Side-chain substitutions in a minibinder for Crl

The target is the sigma factor-binding protein Crl from Vibrio cholerae serotype O1.

Target sequence: MSEMTKTPTHYRLLSTLKAMGPYLREGQCSERFYLFDCLASCVNDKKSPEKREFWGWWMELTQNEQEMSACYHIGRYTLAGDWVAEAIPESAQAEVNHTQAEFHKKLVKTLRERFEISVTVSTESAPFA

Starting binder sequence: MEEIRRLYREKIEAMMRFYGVKDISEELLERAVEEAREKVRRKGFSPEIGYRYLDYLARPIVQRLAQ

Here is the predicted structure of the unmutated complex.
């Protein structure tokens, strides 16, 4: 039985983070490491569906006891299913910033309220757009 | 397939809760899921590719319901 005020198990964290919205990439998570990403806007919606890429962000959440470090990156989700860090066009900045800001706010609140885990943004994190 | 339809429903429900959609009923959830699946079909995505991009495709639908 995991205590609500103690360091939760990996699987309890995973379950909570998965329920927060569509952003958790469960298959790329491991003990003390959780990967999120967001496809914010399409690079070129005139391409066939299977050839479309997306501007967005991904975030690596690393746990050290009751503290988590969030490191955000901004870029492009490629056809290979990989992110590459790169500058995004002005037309994509609003949606990337909005989705990232909304997610971060809820992430911090959820982890604080459910587990008393604090979240800090890594010095290596990309500035919010 | 039936598993991908269930995955759509699961993700749409999580999005509805994330954006604060109130009074989520089975009927509302089913309508949101169907609207998202129709958008996937209309945009020419296969169900699998549509699922991979569902956070993008369904975001406007869910945000509208949260208003």
């Amino acid at each position: 039985m995991s205590e609500m005020t103690k360091t939760p198990t990996h699987y309890r964290l995973l379950s909570t983070l998965k329920a927060m919205g569509p952003y958790l990439r469960e298959g790329q998570c491991s003990e003390r490491f959780y990967l999120f990403d967001c496809l914010a806007s399409c690079v070129n919606d005139k391409k066939s569906p299977e050839k479309r890429e997306f501007w967005g962000w991904w975030m690596e959440l690393t746990q050290n006891e009751q503290e988590m470090s969030a490191c955000y990156h901004i870029g492009r989700y490629t056809l290979a299913g990989d992110w590459v860090a790169e500058a995004i066009p002005e037309s994509a900045q609003a949606e990337v910033n909005h989705t990232q800001a909304e997610f971060h706010k809820k992430l911090v609140k959820t982890l604080r309220e459910r587990f008393e885990i604090s979240v800090t943004v890594s010095t290596e994190s990309a500035p919010f757009a | 397939m039936e598993e991908i339809r269930r995955l759509y429903r699961e993700k749409i429900e999580a999005m509805m809760r994330f954006y604060g959609v109130k009074d989520i009923s089975e009927e509302l959830l089913e309508r949101a899921v169907e609207e998202a699946r129709e958008k996937v079909r209309r945009k020419g995505f296969s169900p699998e590719i549509g699922y991979r991009y569902l956070d993008y495709l369904a975001r406007p639908i869910v945000q509208r319901l949260a208003q």

All structures and binding effects described here are predicted by computation, not measured in a laboratory.

What happens when the binder's second helix receives Arg37Ile and Lys43Glu? Predicted affinity is much higher, and this design becomes the baseline. Position 37 has no steady contact with Crl before or after. Lys43 only grazes Crl Pro49 and Arg52, whereas Glu43 forms a salt bridge with that arginine. The charge reversal is the likely explanation, though the two substitutions are not tested separately.

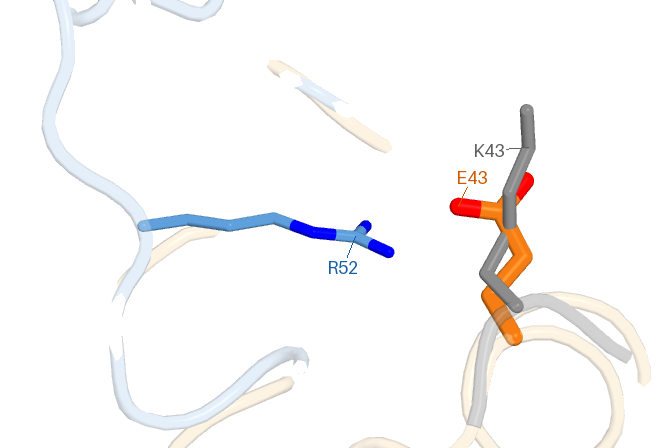
Lys43Glu beside Crl Arg52, with the old side chain in gray, the new one in orange and the target residue in blue. Dashes in these pictures mark polar contacts in a single prediction; a bond that most other predictions lack is treated as absent in the text.

What does Gln63His do in the third helix? Predicted affinity is about the same, so Gln63 stays. Glutamine brushes Crl His98, and histidine brushes both His98 and Glu102, which suggests a peripheral position.

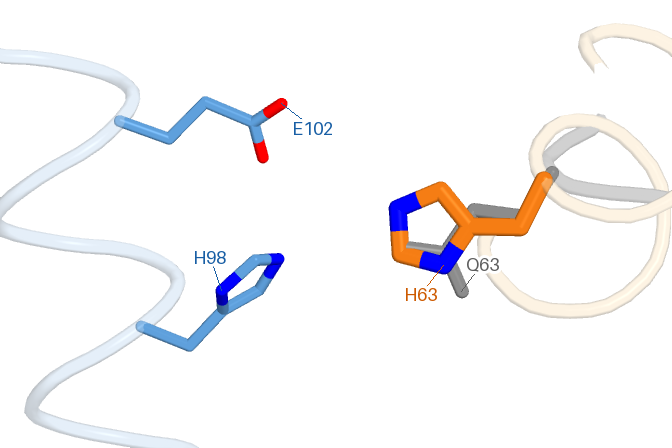
Gln63His with Crl His98 and Glu102.

How do Phe18Tyr in the first helix and Asp55Thr in the third fare together? The predicted effect is neutral, and neither is kept. Tyr18 retains much of the ring's packing and adds a hydrogen bond to the backbone of Crl Phe103. Thr55 gives up aspartate's salt bridge with Crl Arg25 and its hydrogen bond to the Leu39 backbone. Gains and losses may cancel.

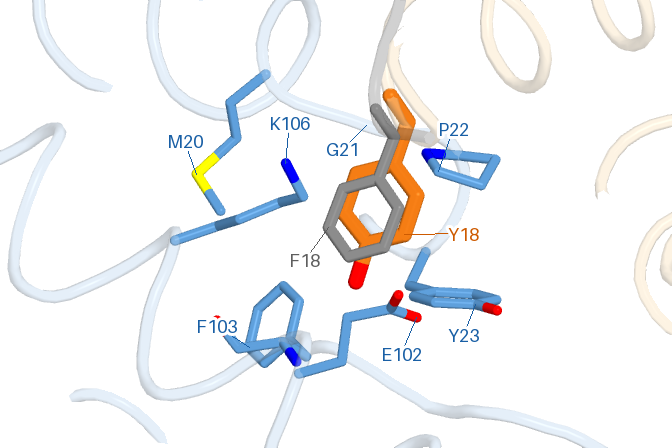
Phe18Tyr among Crl Met20, Gly21, Pro22, Tyr23, Glu102, Phe103 and Lys106.

Does Arg52Thr in the binder's third helix make a difference? The modelled interaction is about as strong as before, and the baseline stands. The arginine pairs with Crl Asp37 and hydrogen-bonds to Tyr77, while threonine scarcely reaches Crl Leu39 and Tyr77. Removing a positive charge near Crl Arg25 may offset those losses.

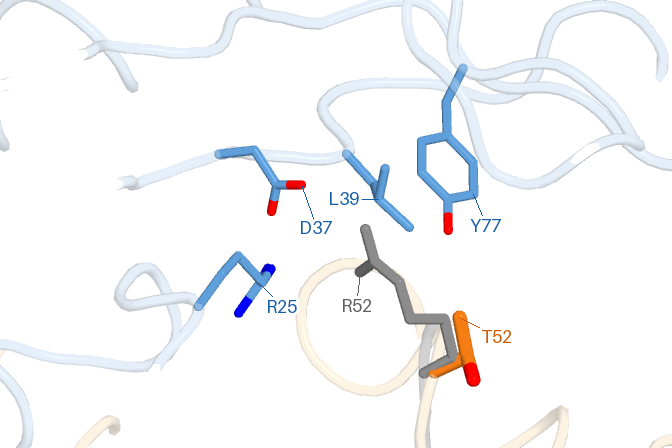
Arg52Thr with Crl Arg25, Asp37, Leu39 and Tyr77.

What follows from Glu10Gln in the first helix plus Glu43Val in the second? Predicted affinity is far lower, and both are discarded. In the baseline, Glu10 forms a salt bridge with Crl Lys18, as Glu43 does with Crl Arg52. Losing both charges is a plausible cause, but this design cannot be placed reliably on Crl, so its contacts are unknown.

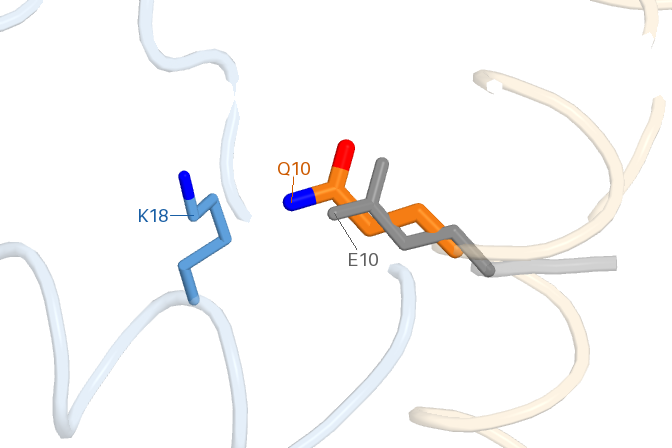
Glu10Gln with Crl Lys18.

What about Arg17Lys in the first helix with Glu43Asn? The pair is predicted to weaken binding greatly and is dropped. Neither residue at position 17 steadily touches the target. Asn43 trades the salt bridge for glancing contact with Crl Pro49, Glu50 and Arg52. Elsewhere, Glu10 loses its bridge to Crl Lys18, and Phe18 loses contact with Crl Glu102 and Phe103, so the disturbance seems to spread.

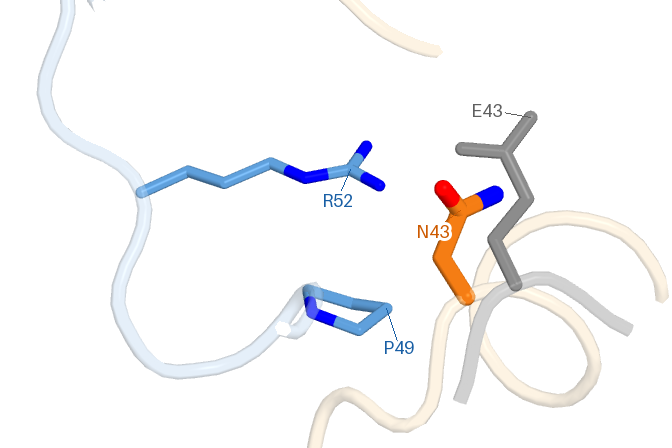
Glu43Asn with Crl Pro49 and Arg52.

How does the binder respond to Arg59Lys in its third helix? The modelled interaction gets stronger, and Lys59 joins the baseline. Lysine keeps the salt bridge with Crl Glu95 but lacks arginine's contact with Crl Thr99 and its hydrogen bonds to the Leu39 and Ala40 backbone. Meanwhile, Ala14 gains contact with Crl Ala19, and Phe18 with Crl Pro22. The first helix may settle better, although the contacts do not clearly explain the gain.

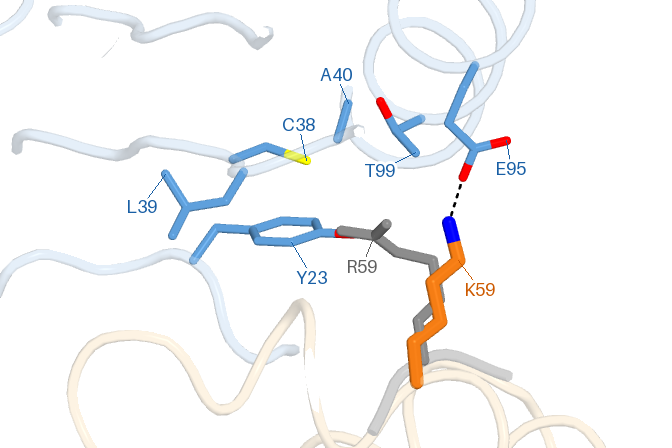
Arg59Lys with Crl Tyr23, Cys38, Leu39, Ala40, Glu95 and Thr99.

What is the effect of Tyr53Ile, also in the third helix? The predicted effect is negative, so Tyr53 remains. Both side chains rest against Crl Leu39 and Phe54, though the Glu43 salt bridge disappears in this design. Isoleucine branches close to the backbone and may fit this helical site less comfortably.

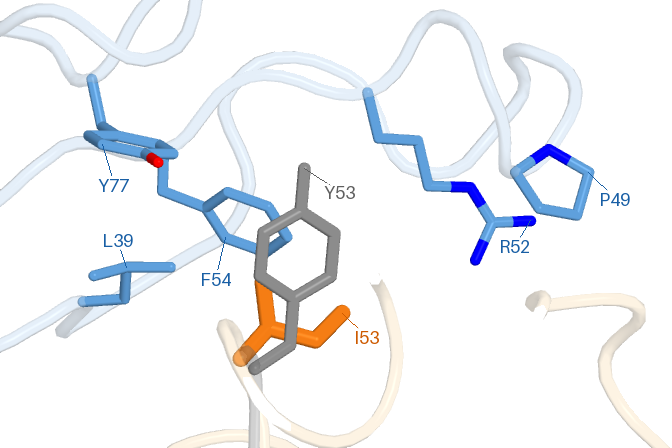
Tyr53Ile with Crl Leu39, Pro49, Arg52, Phe54 and Tyr77.

What comes of Arg52Tyr in the binder? The modelled interaction gets much weaker, and the arginine is retained. Tyrosine preserves the packing and hydrogen bond with Crl Tyr77, and replaces the like-charge encounter at Crl Arg25 with packing and a hydrogen bond. These contacts look favorable and do not account for the result.

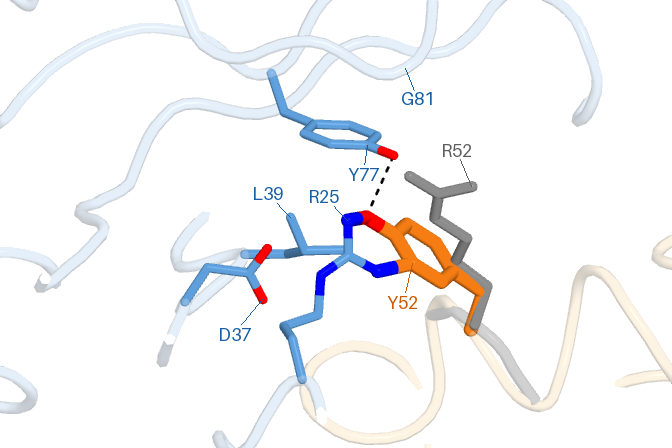
Arg52Tyr with Crl Arg25, Asp37, Leu39, Tyr77 and Gly81.

How do Met15Ser in the first helix and Tyr56Ile in the third compare with the baseline? Predicted affinity hardly moves, and neither is adopted. Ser15 still touches Crl Pro22. Ile56 keeps tyrosine's contacts with Crl Ser41 and Phe54 and adds Leu39 and Ala40, suggesting that this patch can accept an aliphatic side chain in place of a ring.

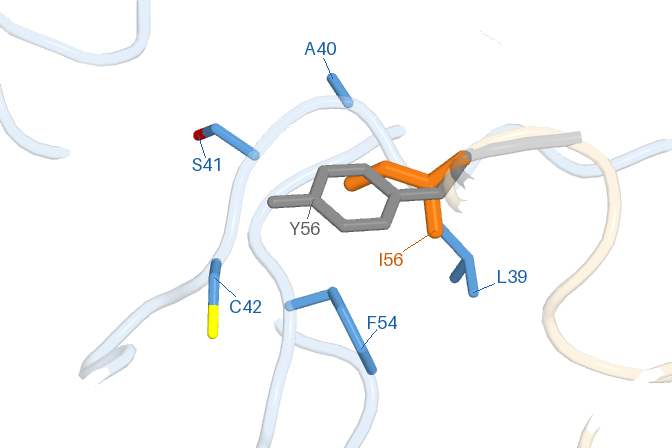
Tyr56Ile with Crl Leu39, Ala40, Ser41, Cys42 and Phe54.

What does Glu43Asn do on its own? It is predicted to weaken binding sharply, so Glu43 stays. The shorter, neutral asparagine loses the bridge to Crl Arg52 and only skims Pro49. Binder residues Phe18, Asp55 and Tyr56 also lose contacts. This substitution is therefore costly even without Arg17Lys, perhaps because glutamate's charge and reach help position the binder.

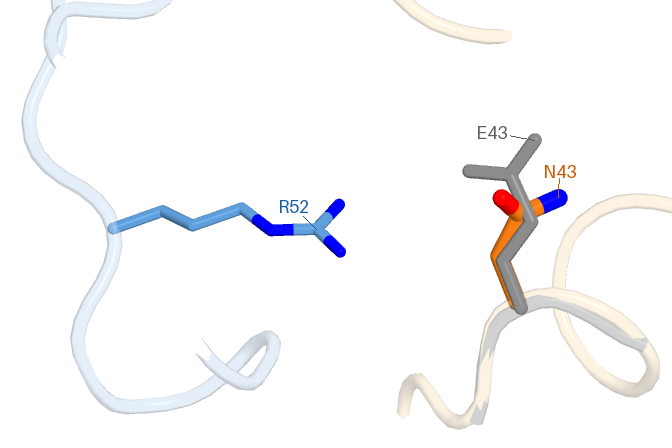
Glu43Asn with Crl Arg52.

How does Glu10Trp in the first helix turn out? The predicted effect is strongly negative, and the design is set aside. Tryptophan lies against Crl Lys18 but cannot reproduce glutamate's salt bridge. Nonpolar bulk seems a poor exchange for a complementary charge here.

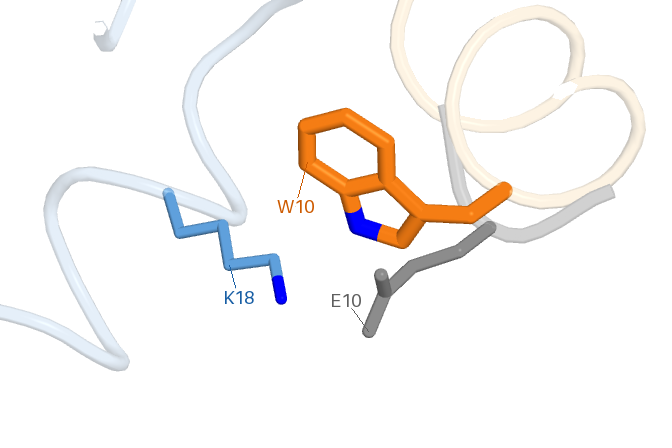
Glu10Trp with Crl Lys18.

What happens with Gly44Ser, in the loop after the second helix? Predicted affinity is much lower, and glycine is kept. Gly44 makes only faint contact with Crl Pro49, and the serine design yields no trustworthy bound arrangement. Glycine can adopt backbone angles that other residues disfavor, and this turn may depend on them.

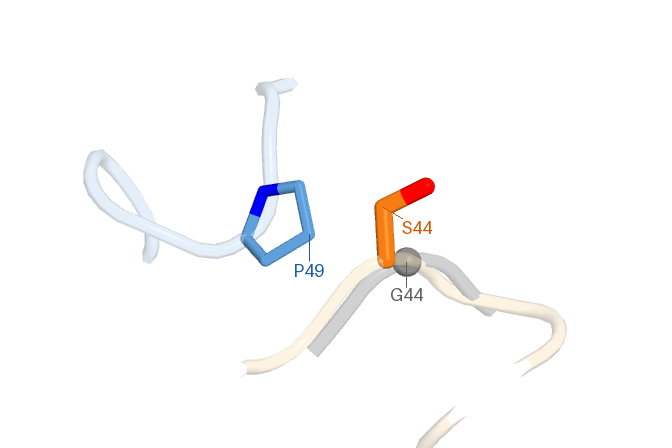
Gly44Ser with Crl Pro49.

What do Phe18Tyr and Asp55Thr do now that the baseline carries Lys59? The modelled interaction gets weaker, and the pair is not carried forward. Tyr18 again bonds to the backbone of Crl Phe103 and loses contact with Met20, while Thr55 loses the bond to the Crl Leu39 backbone. The Glu43 salt bridge also goes. Because the pair is neutral alongside Arg59, its effect appears to depend on the surrounding sequence.

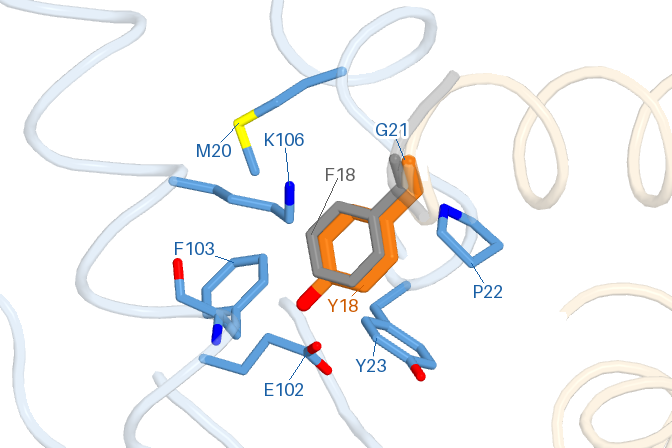
Phe18Tyr with Crl Met20, Gly21, Pro22, Tyr23, Glu102, Phe103 and Lys106.

How does Tyr53Leu fare in the third helix? Predicted affinity is essentially unchanged, and the baseline holds. Like tyrosine, leucine sits against Crl Leu39 and Phe54, and binder Tyr56 gains contact with Crl Leu39 and Ala40. The Glu43 bridge is lost here too, so its loss alone is unlikely to explain the Tyr53Ile result. Side-chain shape may matter more.

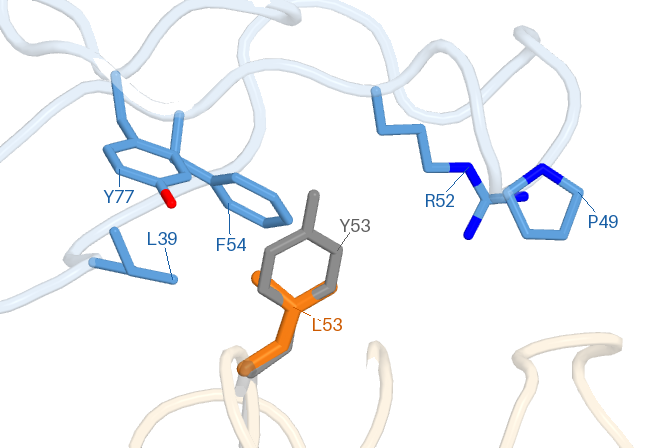
Tyr53Leu with Crl Leu39, Pro49, Arg52, Phe54 and Tyr77.

What does Phe45Tyr do in the loop before the third helix? It is predicted to strengthen binding and enters the baseline. The ring stays against Crl Pro49 and now hydrogen-bonds to Crl Arg52, where phenylalanine offers only packing. Glu43 loses its salt bridge to that arginine, so the new hydroxyl may take over as its polar partner.

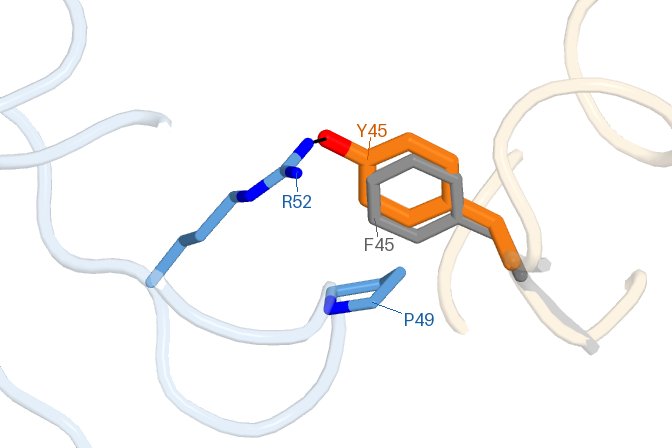
Phe45Tyr with Crl Pro49 and Arg52.

The best design overall carries Arg37Ile, Lys43Glu, Phe45Tyr and Arg59Lys. Its predicted affinity is far higher than that of the starting binder, and its interface is modelled with confidence.

Final binder sequence: MEEIRRLYREKIEAMMRFYGVKDISEELLERAVEEAIEKVRREGYSPEIGYRYLDYLAKPIVQRLAQ

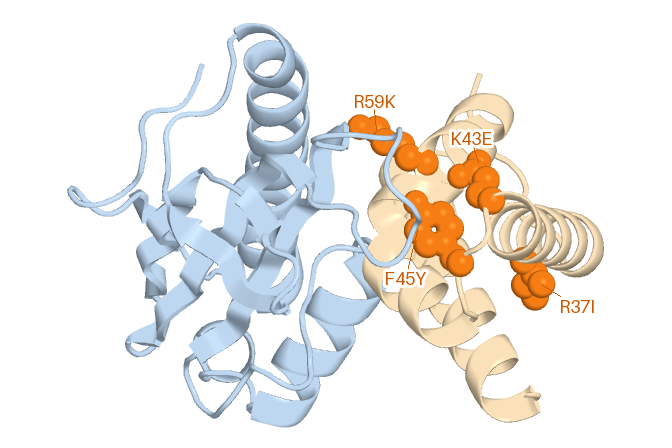
The final complex, with Crl in pale blue, the binder in pale orange and side chains that differ from the start as orange spheres.

The predictions favor a binder that combines aromatic packing with complementary charges. In the first helix, Phe18 lies between the Crl stretch from Met20 to Tyr23 and the helix bearing Phe103, Tyr19 hydrogen-bonds to Crl Tyr23, and an acidic residue at position 10 meets Crl Lys18. In the third helix, Asp55 pairs with Crl Arg25, and lysine is preferred to arginine at position 59, opposite Crl Glu95. Binder positions 53 and 56 cover the patch around Crl Leu39 and Phe54. Tyrosine or leucine suits 53, and tyrosine suits 56, as does isoleucine when accompanied by Met15Ser. Near Crl Pro49 and Arg52, the favored binder residues are Glu43, Gly44 and Tyr45, although the Glu43 salt bridge is absent from the final model.

The predictions argue against tryptophan at binder position 10, asparagine at 43, neutralizing both of those glutamates together, serine at 44, tyrosine at 52, isoleucine at 53, and combining Phe18Tyr with Asp55Thr once Lys59 is present.